Student: The target is an archaeal peroxiredoxin.

Its sequence is: MEKKKLALVIQSGTIDKLYCAFILASTAVSMNWEAHLYFTFWGLMSLKKGAMEQASLPSDYKDLEDTMKQNLKKMNYPTLYEMLKRLKQSNLCKIYACTPTMQMFGTKKEDLIPEVDSMVGAATFLNIASESDVNLFI

The starting binder is: SVQEVVVSDKSYRALKEILREALRNPEMSSQEVFKLAREYYEEGKVPAEIVVQFFWAKSHKEAVQAARELMEQYKRQRRSGGGGSSQ

Structure prediction before any mutation:
């Protein structure tokens, strides 16, 4: 029996959306599912080296950001990049960078974190998503 | 360092087994303890929200601590629920 698959389109790069995506992916891995994460637009920008460490809340909620970060630190909650590295270590999580987005913003492969598995377009991702059990857009 | 989750009687029994196995095998990595917890999930003995707590452990010691903390949550939940009623 093939493993179940979670496919996520990650368009948003705000800290709340990225935590949501990585919590869902880590839960999928804990259920012995594959997790396929397609980063596009602002999500793709979060794959640039150093970007996850700088992720912030949306402008409407910036006044809560210090409280959120303080509570995460108090909980010893993993950082976004640490979560991503753990997902990669599971061997069940694949990270895809959207090539149209890279072209739109002039982003090159060397600008991205080493955890990116491949740079693909929508057709490749749709093939992956069509075989997935759960598909979410974040 | 673990998140607050509901720990059922069945989950508590599974956690005790996971903790015992980890303590008997101090050379197990945190990833090996996580995989053990995931096996219990696949057997229907523990829910995914408990297994994910082991996913984040960075060492054997942290994995053991995660099991102990989840077991303490069960004990607190039973004391609160078993000793009194909600208003």
């Amino acid at each position: 029996m093939e493993k179940k698959k979670l496919a996520l389109v990650i368009q948003s790069g705000t800290i709340d959306k990225l935590y949501c995506a990585f919590i869902l992916a880590s839960t999928a891995v804990s259920m012995n599912w594959e997790a396929h994460l397609y980063f596009t637009f602002w999500g793709l920008m979060s794959l640039k080296k150093g970007a996850m460490e700088q992720a912030s809340l949306p402008s409407d909620y910036k006044d809560l950001e210090d409280t959120m970060k303080q509570n995460l630190k108090k909980m010893n909650y993993p950082t976004l990049y640490e979560m991503l590295k753990r997902l990669k270590q599971s061997n069940l999580c694949k990270i895809y960078a959207c090539t149209p987005t890279m072209q739109m913003f002039g982003t090159k492969k060397e600008d991205l974190i080493p955890e990116v598995d491949s740079m693909v377009g929508a057709a490749t991702f749709l093939n992956i998503a069509s075989e997935s059990d759960v598909n979410l857009f974040i | 360092s673990v998140q607050e989750v509901v720990v059922s009687d069945k989950s508590y029994r599974a956690l005790k087994e996971i903790l015992r196995e980890a303590l008997r095998n101090p050379e197990m990595s945190s990833q090996e303890v996580f995989k053990l917890a995931r096996e219990y999930y696949e057997e229907g003995k523990v829910p995914a929200e408990i297994v994910v707590q082991f996913f984040w452990a960075k060492s054997h010691k942290e994995a053991v601590q995660a099991a102990r903390e989840l077991m303490e949550q069960y004990k607190r939940q039973r004391r609160s629920g078993g000793g009194g009623s909600s208003q």

Every structure and binding outcome discussed here is a computational prediction, not a measurement.

Does replacing the binder's alanine 57 with lysine damage binding?

Tutor: It doesn't; predicted binding is stable. Either residue in this loop hydrogen-bonds to target Arg86 through its backbone, which may explain the tolerance. The starting design remains the incumbent, our best so far.

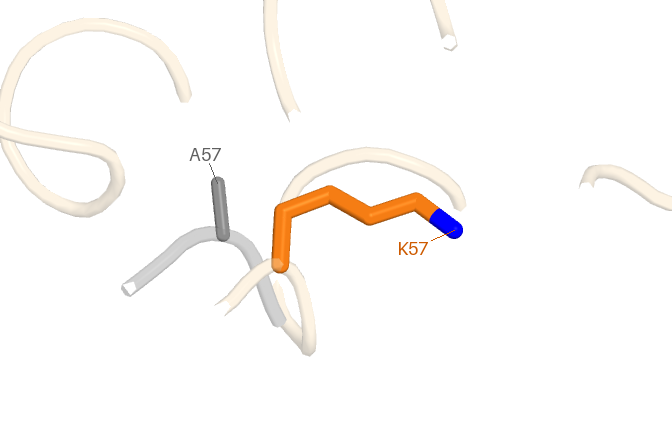
Alanine 57 to lysine, with no target residue near enough to draw; close-ups show old side chains in gray, new ones in orange and target residues in blue. These views use one predicted model apiece and draw its polar contacts as dashes; the text follows the consensus of the predictions, so the two can differ.

Student: Is this binder improved by valine 51 to arginine?

Tutor: It appears not; predicted binding worsens sharply. Val51, in helix 3, rests against target Ser30, whereas the candidate has no reliable placement on the target. A long, charged side chain probably cannot fit there.

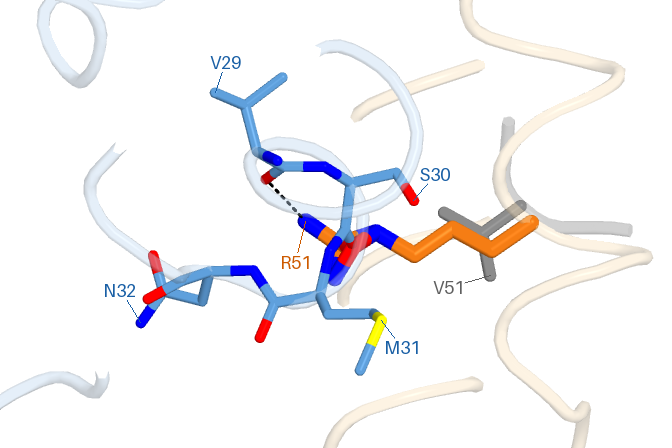
Valine 51 to arginine, with target Val29, Ser30, Met31 and Asn32.

Student: Good or bad for binding: phenylalanine 34 to alanine?

Tutor: Very bad, by prediction. The ring reaches from helix 2 to cover target Val29 and Ser30. With alanine no convincing complex forms, suggesting that a methyl group buries too little surface.

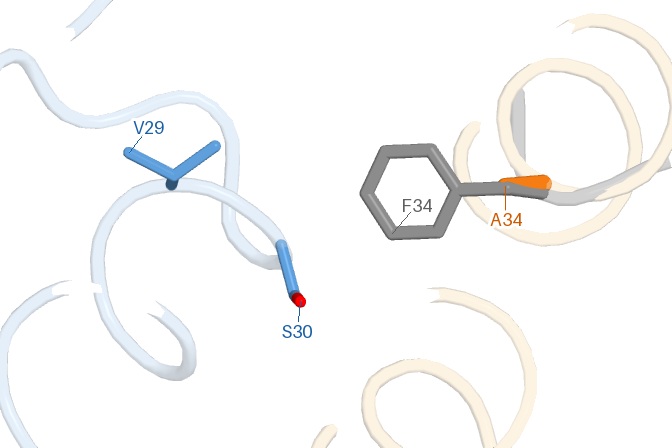
Phenylalanine 34 to alanine, with target Val29 and Ser30.

Student: Does phenylalanine 55 to leucine damage binding?

Tutor: It doesn't; predicted binding improves greatly. In helix 3, leucine keeps the ring's contacts with target Ser26, Val29 and Arg86 but gives up Leu87. Binder Trp56 gains a hydrogen bond to target Ser26, and binder Gln31 settles against target Gln89. The smaller side chain may let its neighbors seat better. This candidate becomes the incumbent.

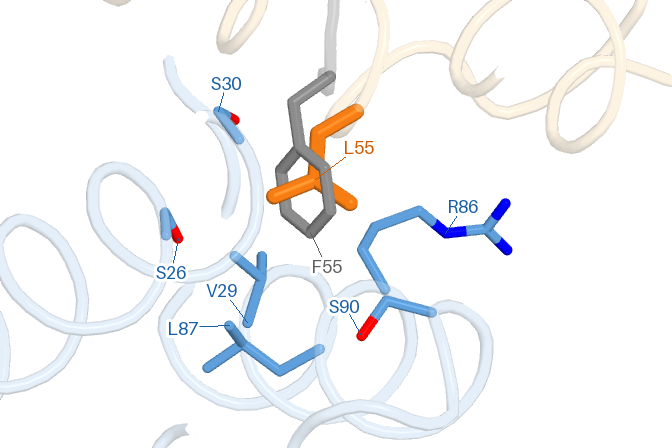
Phenylalanine 55 to leucine, with target Ser26, Val29, Arg86 and Leu87.

Student: Is the binder improved by tryptophan 56 to asparagine?

Tutor: It appears not; modelled binding is far worse. Besides bonding to target Ser26, this helix 3 tryptophan lies against target Tyr77, Pro78 and Met83. Small, polar asparagine presumably cannot replace that broad surface, and the candidate's placement becomes uncertain.

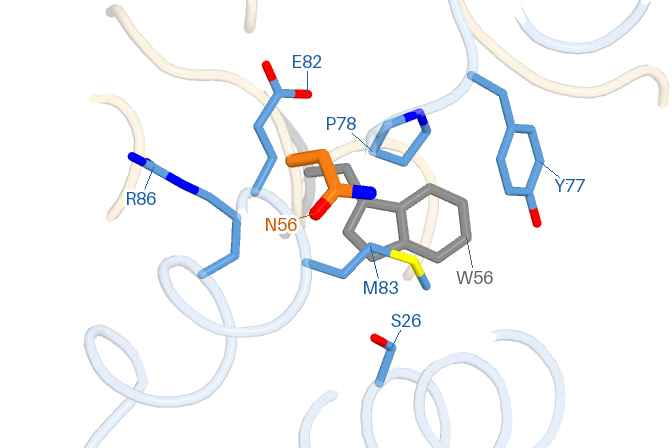
Tryptophan 56 to asparagine, overlaid on the incumbent's pose, with target Ser26, Tyr77, Pro78 and Met83.

Student: Good or bad: lysine 58 to tyrosine?

Tutor: Bad, with a large predicted loss. This loop lysine forms a salt bridge with target Glu82. Neutral tyrosine yields no dependable bound arrangement, so the charge pairing probably matters.

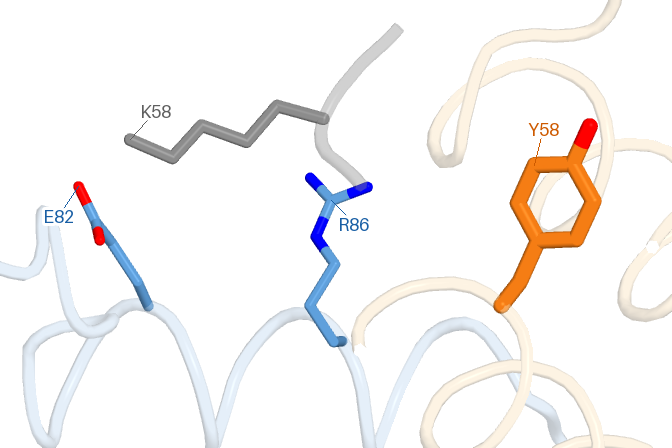
Lysine 58 to tyrosine, overlaid on the incumbent's pose, with target Glu82 and Arg86.

Student: Does serine 1 to threonine harm binding?

Tutor: It doesn't; computed binding holds steady. Both residues carry a hydroxyl, and both hydrogen-bond from the binder's tip to the backbone of target Met75. The incumbent keeps serine.

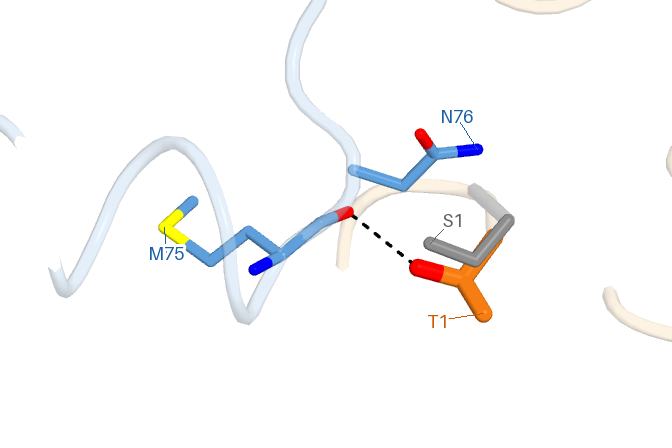
Serine 1 to threonine, with target Met75 and Asn76.

Student: Is serine 1 to isoleucine an improvement?

Tutor: It appears not; predicted binding worsens. The bond to target Met75 disappears, and isoleucine only grazes target Asn76. This spot seems to prefer a polar side chain.

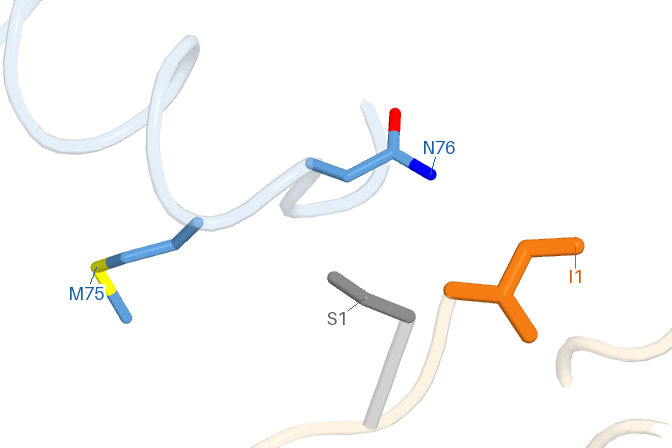
Serine 1 to isoleucine, with target Met75 and Asn76.

Student: Good or bad for binding: glutamine 31 to methionine?

Tutor: Good, according to the prediction. Glutamine, in helix 2, touches and hydrogen-bonds to target Gln89. Methionine gives up the bond but lies along both Gln89 and Ser90 of the target. The wider packing may outweigh a bond for which water competes. This candidate, carrying Met31 and Leu55, is now the incumbent.

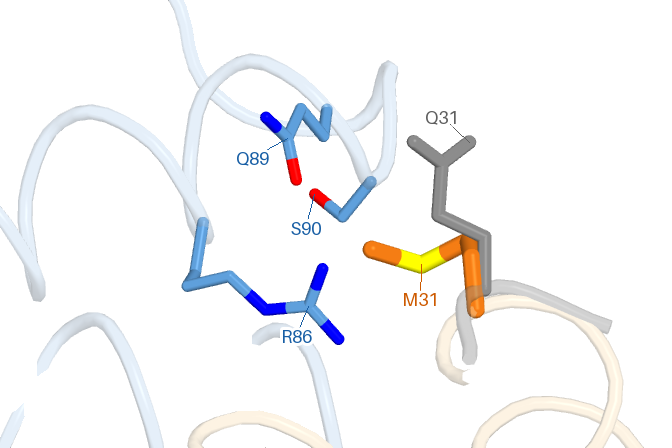
Glutamine 31 to methionine, with target Arg86, Gln89 and Ser90.

Student: Does phenylalanine 34 to isoleucine damage binding?

Tutor: It does; predicted binding suffers badly. Isoleucine loses target Val29 and Ser30 and merely brushes Arg86. Binder Arg38 and Val52 also lose packing, despite new contacts from binder Gln3 and Trp56. Together with alanine, this suggests that hydrophobicity is insufficient without the ring's reach.

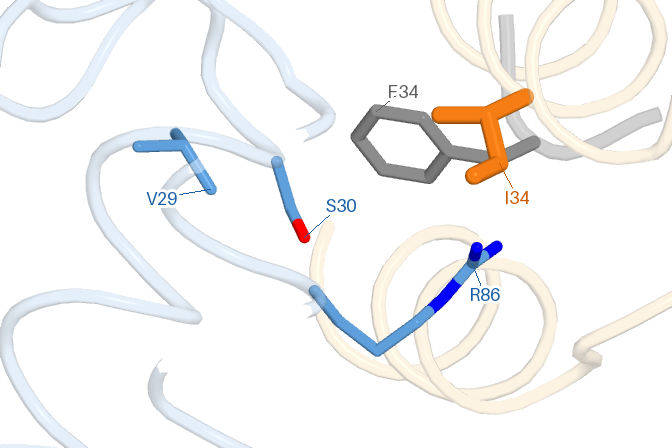
Phenylalanine 34 to isoleucine, with target Val29, Ser30 and Arg86.

Student: Is the binder improved by valine 52 to serine?

Tutor: It appears not; modelled binding weakens. Valine, in helix 3, fits against target Ser26 and Thr27, while serine scarcely reaches target Ser30. Binder Leu55 and Trp56 lose some contacts too, so valine's nonpolar bulk may help position the helix.

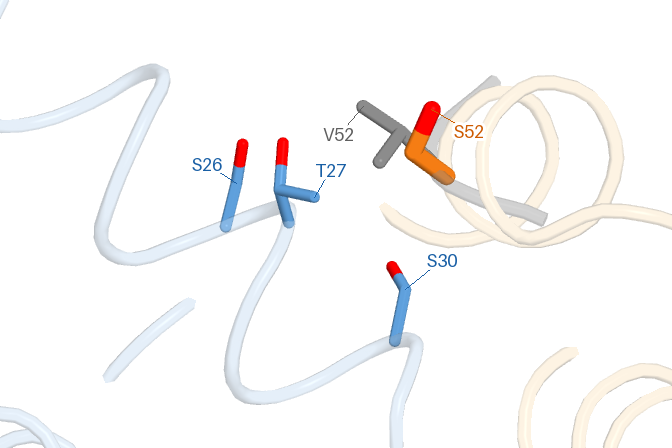
Valine 52 to serine, with target Ser26, Thr27 and Ser30.

Student: Good or bad: valine 6 to glutamate?

Tutor: Neither, as predicted binding hardly moves. This loop position makes no lasting contact with the target in either form, which probably explains why. The incumbent stays.

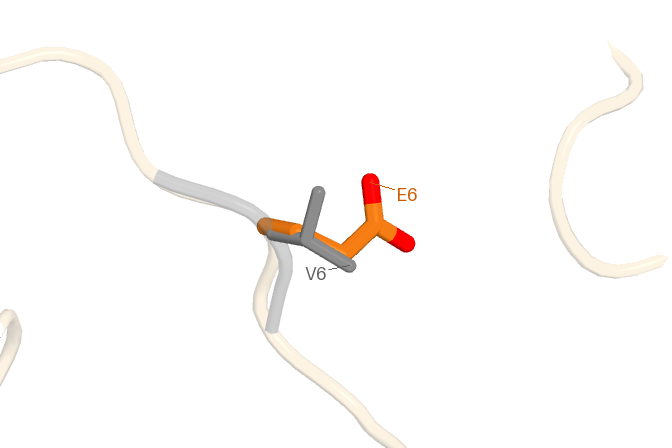
Valine 6 to glutamate, with no target residue near enough to draw.

Student: Does changing leucine 55 back to phenylalanine damage binding?

Tutor: It does; computed binding suffers greatly. The ring regains target Leu87 and keeps leucine's contacts, but binder Trp56 loses its bond to target Ser26 and its contact with Tyr77. Extra bulk here apparently comes at the tryptophan's expense.

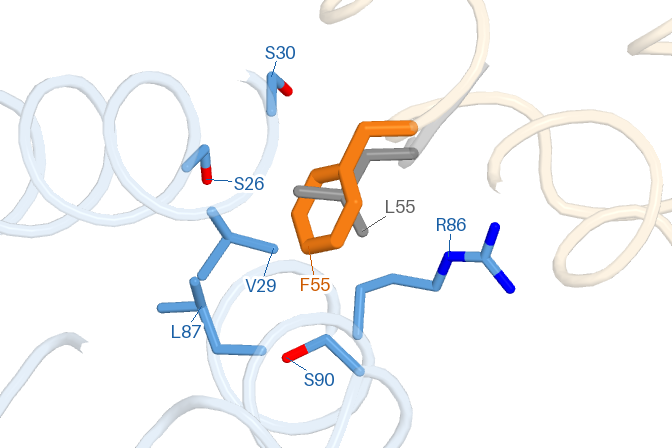
Leucine 55 to phenylalanine, with target Ser26, Val29, Arg86 and Leu87.

Student: Is the binder improved by serine 1 to glutamine?

Tutor: It appears not; the prediction is about the same. Glutamine trades the bond to target Met75 for one to target Asn76. Either partner seems to serve, which fits the threonine and isoleucine results. Serine stays.

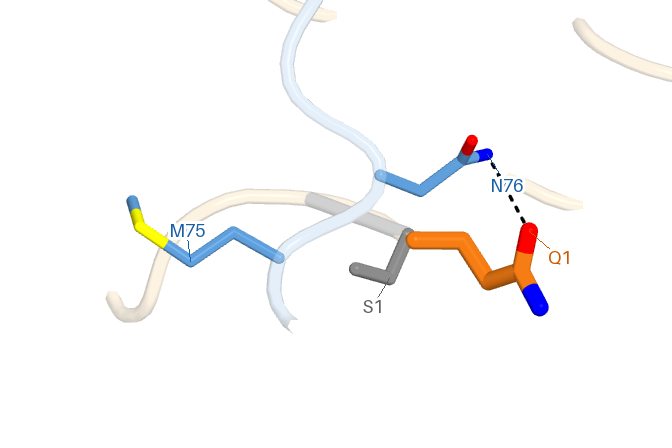
Serine 1 to glutamine, with target Met75 and Asn76.

Student: Good or bad for binding: arginine 38 to glutamate?

Tutor: Bad, by a wide predicted margin. From helix 2, arginine hydrogen-bonds to the backbone of target Val29. Glutamate still touches target Ser30 and Asn32 but cannot donate that bond. Although binder Lys35 gains a bond to target Ser90, binder Val52, Leu55 and Trp56 each lose an interaction, suggesting a shifted interface.

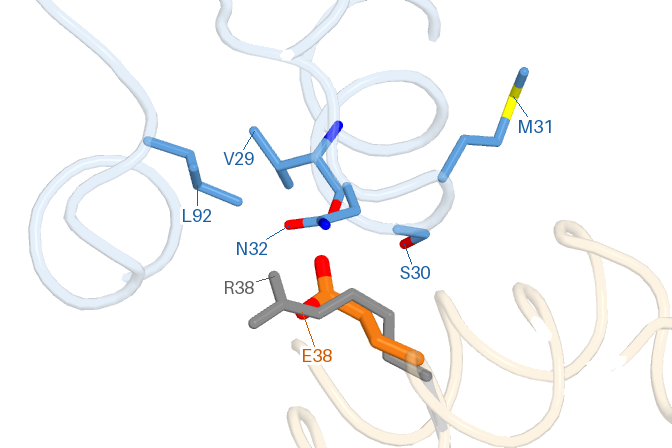
Arginine 38 to glutamate, with target Val29, Ser30 and Asn32.

Student: Does changing the binder's serine 30 to tryptophan hurt?

Tutor: It does; predicted binding falls steeply. This helix 2 serine hydrogen-bonds to target Arg86, whereas tryptophan leans on target Arg86 and Gln89. Helix 3 loses its contacts with target Thr27 and Val29 and its bond to Ser26, so the large ring may push the binder out of position.

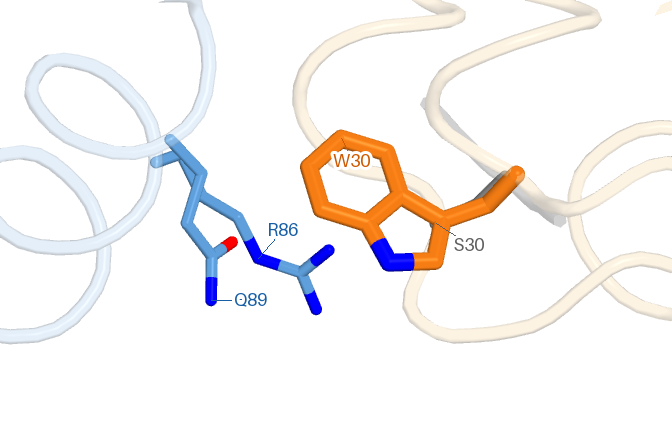
Binder serine 30 to tryptophan, with target Arg86 and Gln89.

Student: Is the binder improved by leucine 55 to isoleucine?

Tutor: It appears not; modelled binding is much worse. Isoleucine keeps target Ser26 and the backbone bond to Arg86, but no longer packs against Val29 or Arg86. Binder Trp56 again loses its hydrogen bond. These side chains are equal in size, so branching nearer the backbone is the likely problem.

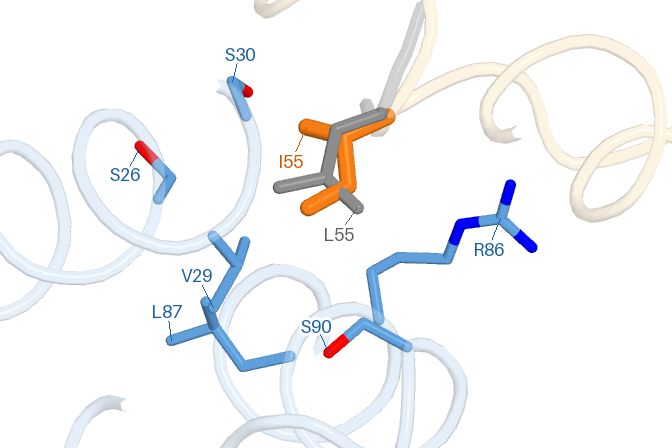
Leucine 55 to isoleucine, with target Ser26, Val29 and Arg86.

Student: Good or bad: alanine 57 to leucine?

Tutor: Bad, in the prediction. The backbone bond to target Arg86 survives, while binder Val52 loses touch with target Thr27. Size alone is an unlikely cause, since lysine is tolerated, and the contacts leave the difference largely unexplained.

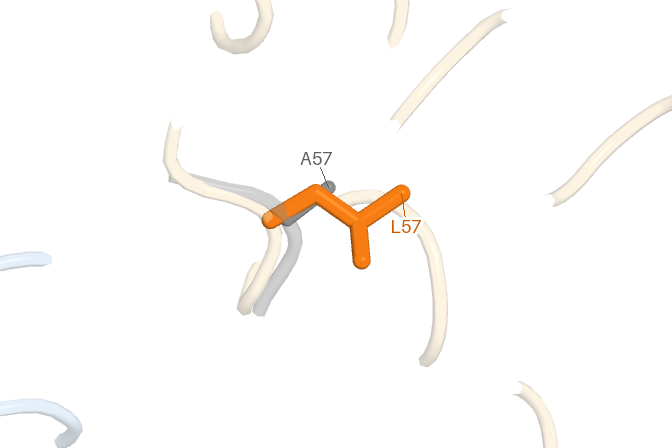
Alanine 57 to leucine, with no target residue near enough to draw.

Student: Which candidate is best overall?

Tutor: The incumbent with two replacements, phenylalanine 55 to leucine and glutamine 31 to methionine. It is predicted to bind far better than the start, with a confidently modelled interface.

Its sequence is: SVQEVVVSDKSYRALKEILREALRNPEMSSMEVFKLAREYYEEGKVPAEIVVQFLWAKSHKEAVQAARELMEQYKRQRRSGGGGSSQ

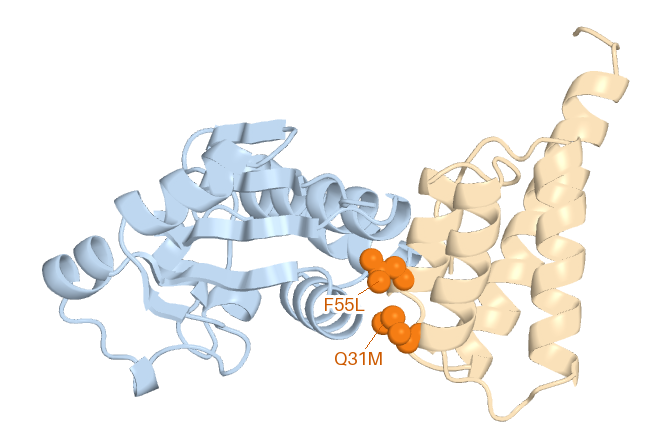
The final complex, with the target pale blue, the binder pale orange and side chains that differ from the start as orange spheres.

Student: What does this target want from a binder?

Tutor: The predictions favor closely fitted nonpolar groups over the target helix from Ser26 to Ser30: the binder's aromatic Phe34, compact Val51 and Val52, and leucine specifically at 55. Binder Trp56 links target Ser26 to the patch around Pro78, and many poorer candidates lose its hydrogen bond.

Around that core, they favor binder Arg38 as a donor to the backbone of target Val29, a positive charge at 58 opposite target Glu82, a small polar residue at 30 for target Arg86, and methionine at 31 against target Gln89 and Ser90. Binder position 1 accepts several hydrogen-bonding side chains, and position 6 tolerates a charge.

They disfavor shrinking binder residues 34, 52 or 56, adding bulk at 30, 51 or 55, losing the positive side chains at 38 or 58, and placing isoleucine at 1 or 55 or leucine at 57.